# Substitutions in an antibody Fv designed against a BrnT family toxin

Target, a BrnT family toxin: MEFEWDEVKRQQVIKERGVDFLYAAGIFEGAILTRIDDRADYGEVRKIALGMVEGECFVVVFTERGDVIRLITAWKGGRHDRSEYQKSIAHRAEENEGGGGAFS

Starting Fv, numbered sequentially along each chain: VH: QITLKESGPTLVKPTQTLTLTCTFSGFSLSAGPVDISWIRQPPGKALEWLASIDDDGEKFNNPSLKSRLTVTKDTSKNQVVLTMTNMDPVDTATYYCARDYLLFGSNWPFDVWGQGTLVTVSS VL: DIQMTQSPSSLSTSVGDRVTITCRASQGINSHLAWYQQKPGKAPKLLIYAADSLESGVASRFSGSGSGTDFTFTISSLQPEDVATYFCQQNRKFPWTFGQGTKLEIK

Predicted structure:
Amino acid sequence: MEFEWDEVKRQQVIKERGVDFLYAAGIFEGAILTRIDDRADYGEVRKIALGMVEGECFVVVFTERGDVIRLITAWKGGRHDRSEYQKSIAHRAEENEGGGGAFS
Amino acid sequence: QITLKESGPTLVKPTQTLTLTCTFSGFSLSAGPVDISWIRQPPGKALEWLASIDDDGEKFNNPSLKSRLTVTKDTSKNQVVLTMTNMDPVDTATYYCARDYLLFGSNWPFDVWGQGTLVTVSS
Amino acid sequence: DIQMTQSPSSLSTSVGDRVTITCRASQGINSHLAWYQQKPGKAPKLLIYAADSLESGVASRFSGSGSGTDFTFTISSLQPEDVATYFCQQNRKFPWTFGQGTKLEIK
Repeated sequence: MEFEWDEVKRQQVIKERGVDFLYAAGIFEGAILTRIDDRADYGEVRKIALGMVEGECFVVVFTERGDVIRLITAWKGGRHDRSEYQKSIAHRAEENEGGGGAFS
Repeated sequence: QITLKESGPTLVKPTQTLTLTCTFSGFSLSAGPVDISWIRQPPGKALEWLASIDDDGEKFNNPSLKSRLTVTKDTSKNQVVLTMTNMDPVDTATYYCARDYLLFGSNWPFDVWGQGTLVTVSS
Repeated sequence: DIQMTQSPSSLSTSVGDRVTITCRASQGINSHLAWYQQKPGKAPKLLIYAADSLESGVASRFSGSGSGTDFTFTISSLQPEDVATYFCQQNRKFPWTFGQGTKLEIK
């Protein structure tokens, strides 16, 4: 899995939020929740992912360009996002019964 | 404690430009998944969303008004400014600023509102 | 634009009664629907987000349900302080749009 981003944007988000795109991209190595961000026509399909890295919750806005994931921006998830993740992943585990259709 | 407050003129003449400022405290626009939006409510009528600006400065304007609206931010002053050109008596309304924030399960509900400011457009 | 239609436009009922307000979207909005309470001279207050999720600090007598195009807001037992106008709002797609409101009064 390959990632890209605007490096100026990455440095800005580190400075403003303490979130590094390189670190937040780690959510794609585990189970994630995704939805399409179709609030507006962005010129390409923009998606939002919710996932965990080392017990921290992240929200990542991204696009897919071929086999490359382009990160647009990222934040630490709040209490509601963490709760949504935990609930949704528990439901998946019950349905899959160890099948673990986990993202890797 | 999170607060938003609208400020600006309460009386504007037709054709003039309205400038409203939303001053907020208790959060940073740059530190989280939040937007500031402008919404108006004509007396006795439904709310109408006008414009939003996010932490990255990305802007969204109501298409019915887009040529009349400019929204800008000054993160260092915790302010968002709405400019609306060519005011008309039909634009008389209470103008609110409101915060919306990203929830993965929902698109940006308006969780905190300013008290609103009535702007009257009259000769 | 996604049009939001509320019903009824006004409602008068008694303390303790169950209140039901409906909201219909002109196209599918999944669960991207919020409900607000607005008292005279005040800003709206968020009650329900994501169609059925109660905002923090909001009394448990308020609830929401629905998905797609048809949504319901319920007050399980009306209290005197619930006299207000209630609005739905879609936040699926820009422009954000609101229902015209339901004015709730007590007999």

All structures and binding effects described here were computed, not measured.

## Trial 1

Light-chain R92P left the Fv a far weaker predicted binder than the starting design. Arg92, in CDR-L3, had formed a salt bridge with target Asp38. Proline removed the positive charge and restricted the backbone. Either change could have mattered, but the variant could not be placed reliably on the target.

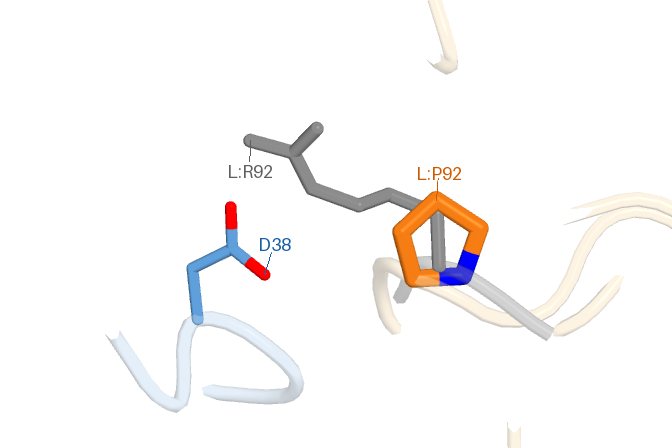
Light-chain R92P beside target Asp38, with the old side chain in gray, the new one in orange and the target in blue. Here and below, any dashes link polar atoms that lie close in one sampled model; a bond that most other predictions lack is treated as absent in the text.

## Trial 2

For light-chain K93Y, the predicted change in binding was a large decrease. Lys93, also in CDR-L3, had rested against target Arg39, whereas the variant gave no dependable structure of the complex. A rigid aromatic ring may have fitted poorly where a flexible, charged side chain had lain.

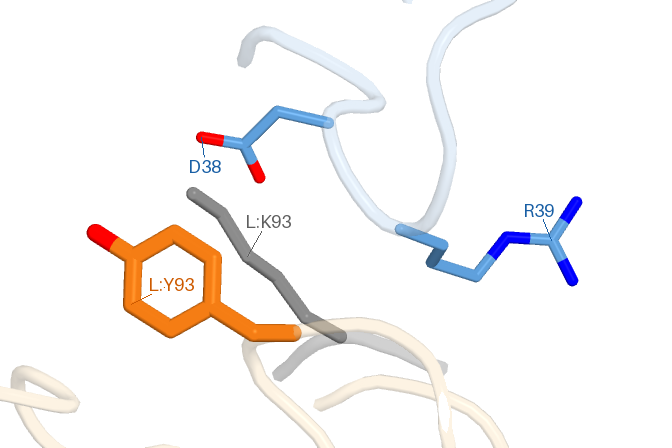
Light-chain K93Y, superimposed on the earlier design's pose, with target Asp38 and Arg39.

## Trial 3

The heavy-chain S106A variant behaved in the prediction as a compromised binder. Ser106, in CDR-H3, had only grazed target Arg35, and the variant's binding geometry was uncertain. So slight a contact did not explain the cost of removing the hydroxyl group.

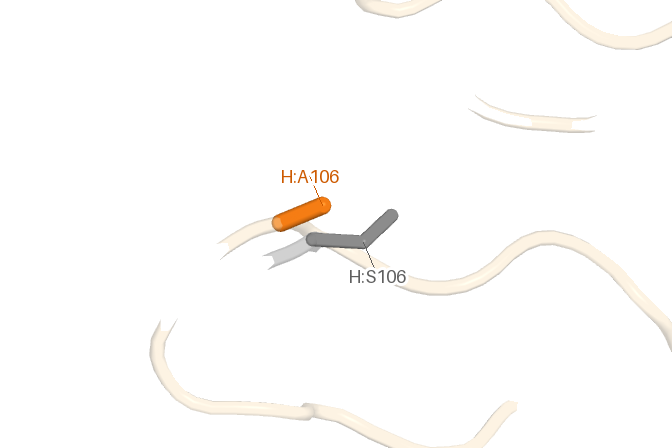
Heavy-chain S106A, with no target residue near enough to be drawn.

## Trial 4

After heavy-chain S30K, D55E and N107Y, the binder showed a loss in predicted affinity. Ser30 in CDR-H1 had touched target Glu16, Asp55 in CDR-H2 had formed a salt bridge with target Arg17, and Asn107 in CDR-H3 had lain against target Arg39. Each replacement was larger, so crowding was plausible, but no trustworthy pose emerged and no single substitution could be blamed. The starting Fv remained the best design so far.

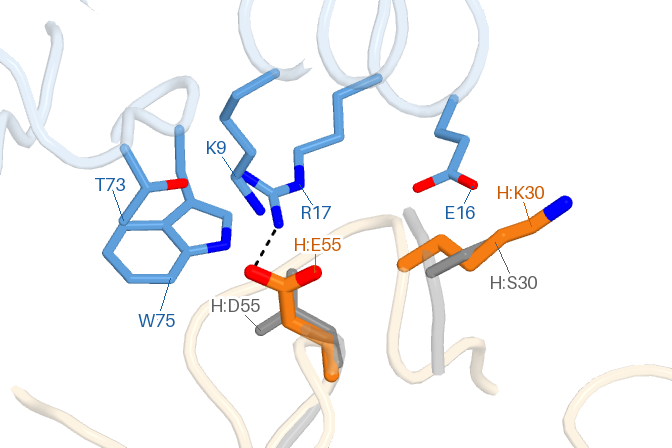
Heavy-chain D55E and S30K with target Lys9, Glu16, Arg17, Thr73 and Trp75.

## Trial 5

With light-chain R92N, the Fv was predicted to bind the target much more loosely. Its position on the target was again unresolved. Asparagine lacks proline's backbone constraint, yet it too could not form a salt bridge with target Asp38. The two results together suggested that arginine's charge and reach mattered.

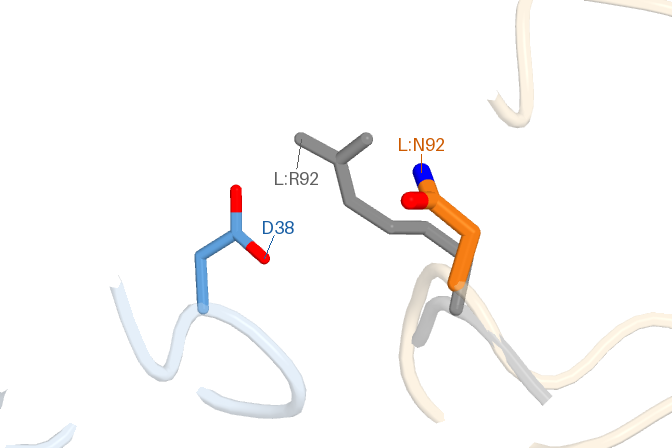
Light-chain R92N, superimposed on the earlier design's pose, with target Asp38.

## Trial 6

Heavy-chain W108Y left the Fv a stronger predicted binder. Trp108, in CDR-H3, had made no consistent target contact, whereas the smaller tyrosine packed against target His80.

Elsewhere, heavy-chain Gly105 gained a backbone hydrogen bond to target Arg35, light-chain Lys93 gained a hydrogen bond to the backbone of target Asp38, and heavy-chain Asp56 met target Thr73. Heavy-chain Asn107 stopped packing against target Arg39. The smaller ring may have let the loops settle more favorably, and the substitution was carried forward.

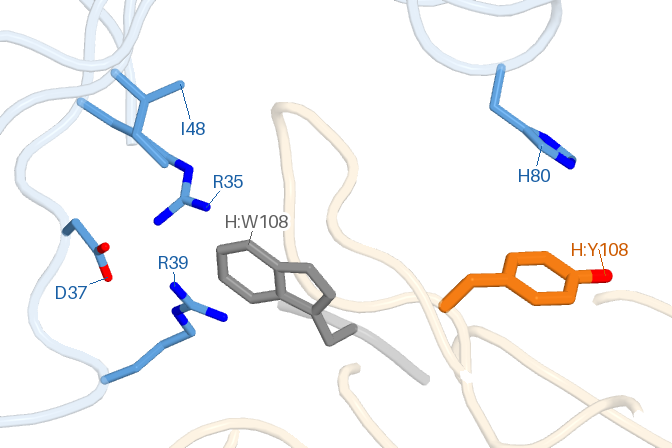
Heavy-chain W108Y with target Arg35, Asp37, Arg39, Ile48 and His80.

## Trial 7

For heavy-chain P33W, the computed change in binding was a decrease from the best design so far. Pro33, in CDR-H1, had lain against target Trp75. Tryptophan kept that contact and also reached target Thr73, but heavy-chain Asp56 lost its packing against target Lys9. The bulky indole may have disturbed its surroundings more than the added contact repaid.

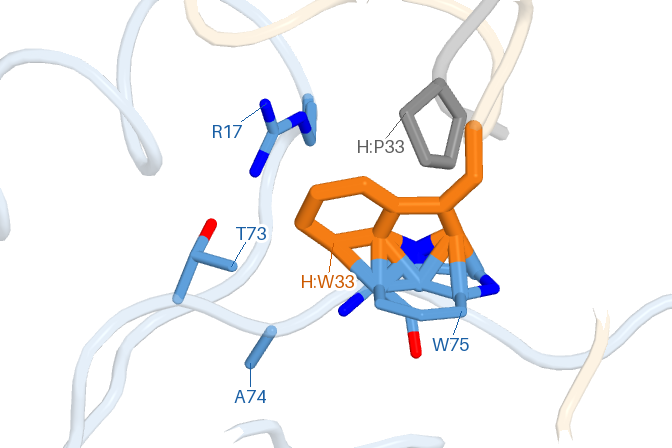
Heavy-chain P33W with target Arg17, Thr73, Ala74 and Trp75.

## Trial 8

The heavy-chain L103S variant was modelled as a poorer binder. Leu103, in CDR-H3, had packed against target His80 and Asp81, while serine made only a backbone hydrogen bond to target Arg35. In the same loop, Gly105 lost its bond to target Arg35, and Leu102 and Asn107 lost contacts with target Arg39. Heavy-chain Glu58 gained contact with target Tyr42, but heavy-chain Asp55 approached the like-charged target Glu16. Leucine's nonpolar bulk probably helped to seat the loop.

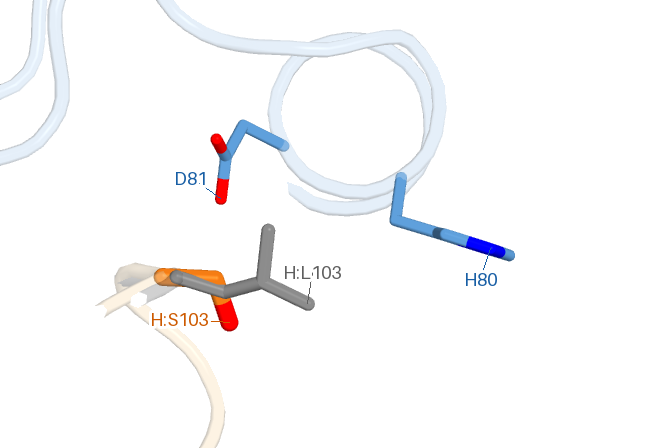
Heavy-chain L103S with target His80 and Asp81.

## Trial 9

After heavy-chain S30T, D35E and D55S, the binder showed a gain in predicted affinity. In the best design so far, Ser30 and Asp35 of CDR-H1 had lacked stable target contacts, and Asp55 had merely brushed target Gln12, Glu16 and Arg17.

Thr30 now packed against target Glu16 and hydrogen-bonded to its backbone. Glu35 formed a salt bridge with target Arg39, presumably helped by its extra methylene group. The small, neutral Ser55 hydrogen-bonded to target Arg17 and may have eased repulsion from target Glu16. Their individual contributions were not separated, and all three were carried forward.

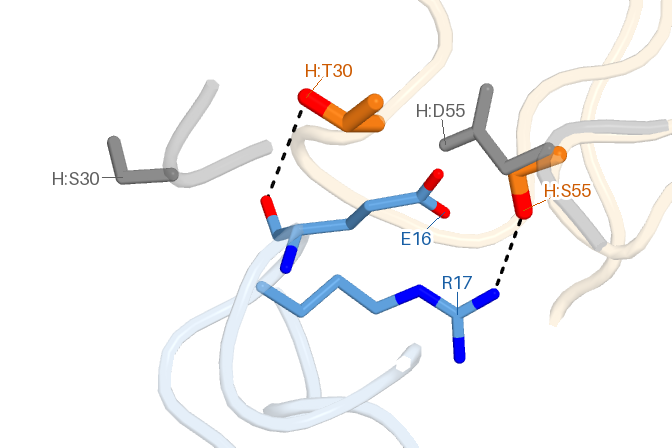
Heavy-chain S30T and D55S with target Glu16 and Arg17, the earlier binder superimposed on the new pose.

## Trial 10

With heavy-chain P33G, the Fv was predicted to bind the target more tightly. Glycine retained little of proline's contact with target Trp75, but heavy-chain Thr30 gained a backbone hydrogen bond to target Arg17, and heavy-chain Leu102 reached target Ile48. Taken with the tryptophan result, this suggested that room or flexibility mattered more here than direct packing. The variant became the best design so far.

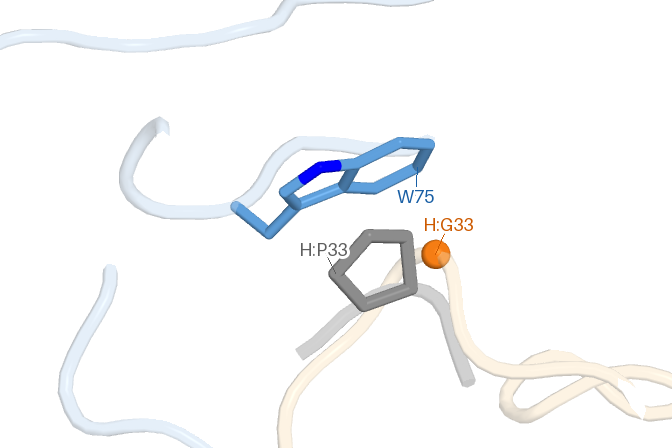
Heavy-chain P33G with target Trp75.

## Trial 11

Heavy-chain F104Y left the Fv an about equally good predicted binder. Phe104, in CDR-H3, had nestled among target Leu33, Thr34, Arg35, Ile48, Ala49, Leu50 and Glu84, with backbone hydrogen bonds to target Arg35 and Asp81. Tyrosine preserved all of this and added a hydrogen bond to the backbone of target Thr34. That bond may only have offset the cost of taking the hydroxyl out of water. Phenylalanine was retained.

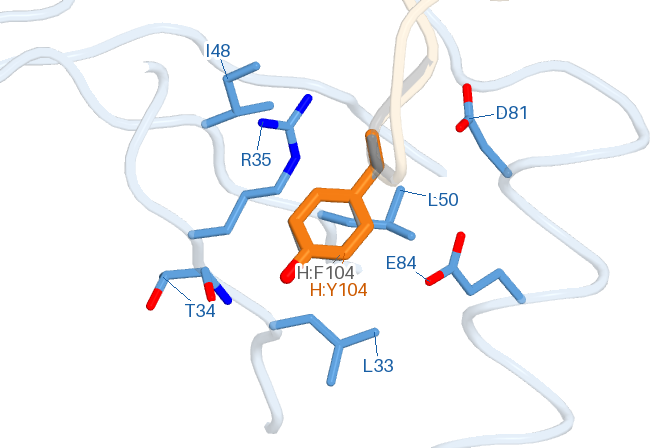
Heavy-chain F104Y with target Leu33, Thr34, Arg35, Ile48, Leu50, Asp81 and Glu84.

## Trial 12

For heavy-chain L29F, the predicted change in binding was negligible. Neither side chain at this CDR-H1 position engaged the target consistently. Heavy-chain Thr30 regained a hydrogen bond to the backbone of target Glu16, without evident benefit, and the substitution was not kept.

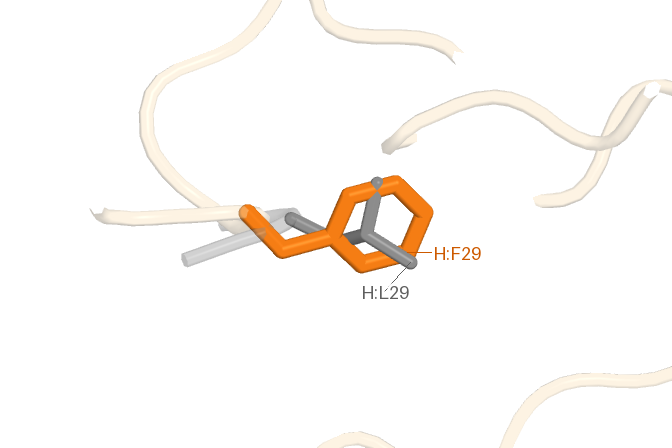
Heavy-chain L29F, with no target residue close enough to be shown.

## Trial 13

The variant with light-chain H32F, R92H and F94L behaved as a compromised binder in the prediction. Phe32, in CDR-L1, skimmed target Arg35, where histidine had made no steady contact. His92 lost the salt bridge to target Asp38. Leu94, in CDR-L3, preserved both the packing and the backbone hydrogen bond with target Arg39.

In the heavy chain, Asp54 and Glu58 gained salt bridges to target Arg39, and Phe60 packed against it. However, Leu102, Leu103 and Phe104 lost packing with target Arg39, Asp81 and Glu84, respectively. Removal of light-chain Arg92 was a plausible cause given the earlier trials, although this trial did not isolate it.

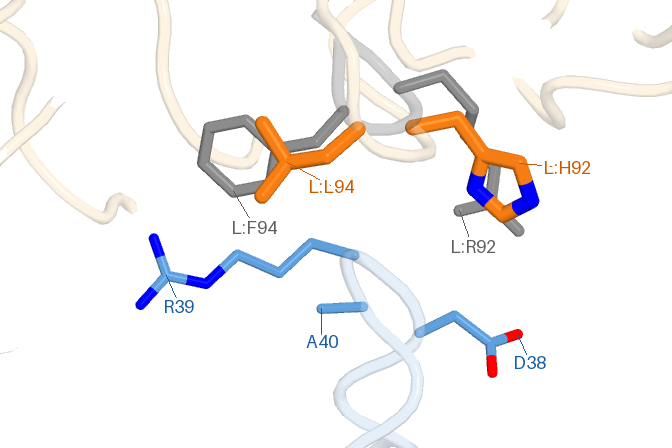
Light-chain F94L and R92H with target Asp38, Arg39 and Ala40.

## Trial 14

After heavy-chain L102V, the binder showed near parity in predicted affinity with the best design so far. Leu102 had contacted target Arg39, Ile48 and Trp75, of which the shorter valine kept only Trp75. Heavy-chain Phe60 gained contact with target Arg39, while heavy-chain Leu103 lost target Asp81. Nonpolar contact with target Trp75 may have been sufficient here. Leucine stayed in place.

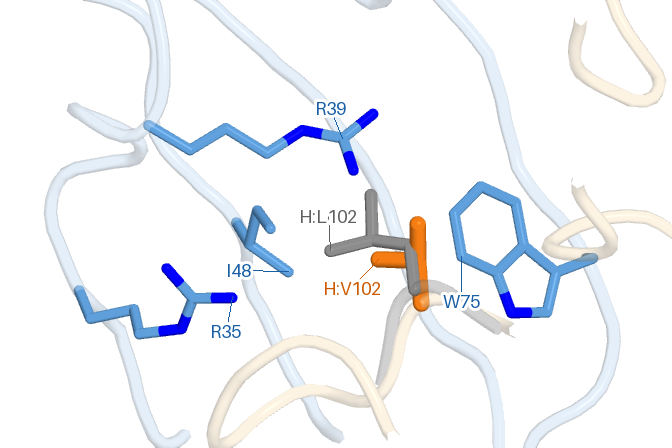
Heavy-chain L102V with target Arg35, Arg39, Ile48 and Trp75.

## Trial 15

With heavy-chain L102I and S106N and light-chain Y49H, the Fv was expected to bind much like the best design so far. Ile102 kept contact with target Arg39 and Trp75 but not Ile48. Asn106 lost serine's faint contact with target Arg35, and framework His49 lost tyrosine's packing against target His80.

Heavy-chain Leu103 also lost target Asp81, and heavy-chain Gly105 its bond to target Arg35, while heavy-chain Phe104 gained contact with target Phe103. The substitutions could have been individually neutral or mutually offsetting, and none was kept.

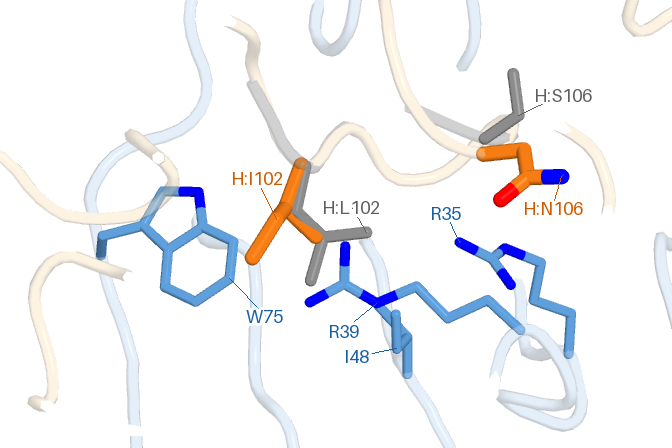
Heavy-chain L102I and S106N with target Arg35, Arg39, Ile48 and Trp75.

## The final design

The best design overall came from trial 10 and carried heavy-chain S30T, P33G, D35E, D55S and W108Y. It was predicted to bind far better than the starting Fv, and its interface was modelled with confidence.

Final sequence: VH: QITLKESGPTLVKPTQTLTLTCTFSGFSLTAGGVEISWIRQPPGKALEWLASIDSDGEKFNNPSLKSRLTVTKDTSKNQVVLTMTNMDPVDTATYYCARDYLLFGSNYPFDVWGQGTLVTVSS VL: DIQMTQSPSSLSTSVGDRVTITCRASQGINSHLAWYQQKPGKAPKLLIYAADSLESGVASRFSGSGSGTDFTFTISSLQPEDVATYFCQQNRKFPWTFGQGTKLEIK

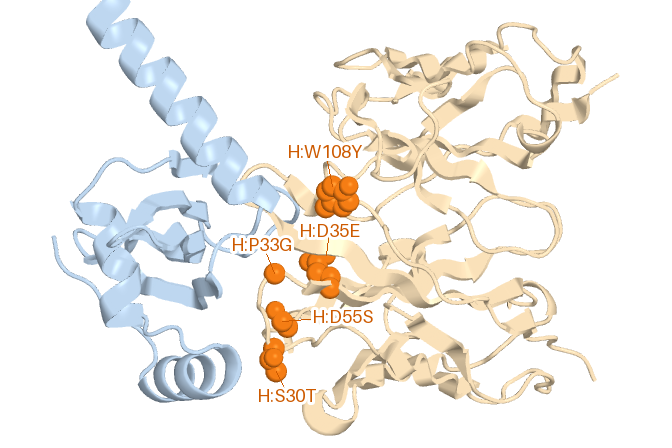
The whole final complex, with the target in pale blue, the binder in pale orange and side chains that differ from the start as orange spheres.

## What this target wants from a binder

The predictions favored a largely nonpolar set of CDR-H3 contacts. Heavy-chain position 104 suited phenylalanine or tyrosine against the target strands bearing Leu33, Ile48 and Leu50. Heavy-chain Leu103 and Tyr108 covered target His80, and the loop backbone hydrogen-bonded to target Arg35. Heavy-chain position 102 tolerated different branched aliphatic side chains against target Trp75.

Around this core, the predictions favored complementary charges: light-chain Arg92 with target Asp38, heavy-chain Glu35 with target Arg39, heavy-chain Asp56 with target Lys9 and Arg17, and heavy-chain Glu58 with target Arg46. Light-chain Phe94 and Trp96 supplied aromatic packing against target Arg39. Small polar residues at heavy-chain positions 30 and 55 were favored as a set with Glu35, and glycine was favored at heavy-chain position 33.

The changes to avoid, by these predictions, were above all the loss of light-chain Arg92 and tyrosine in place of light-chain Lys93. In the heavy chain, they were tryptophan at 33, serine at 103, alanine at 106, and the combination of S30K, D55E and N107Y.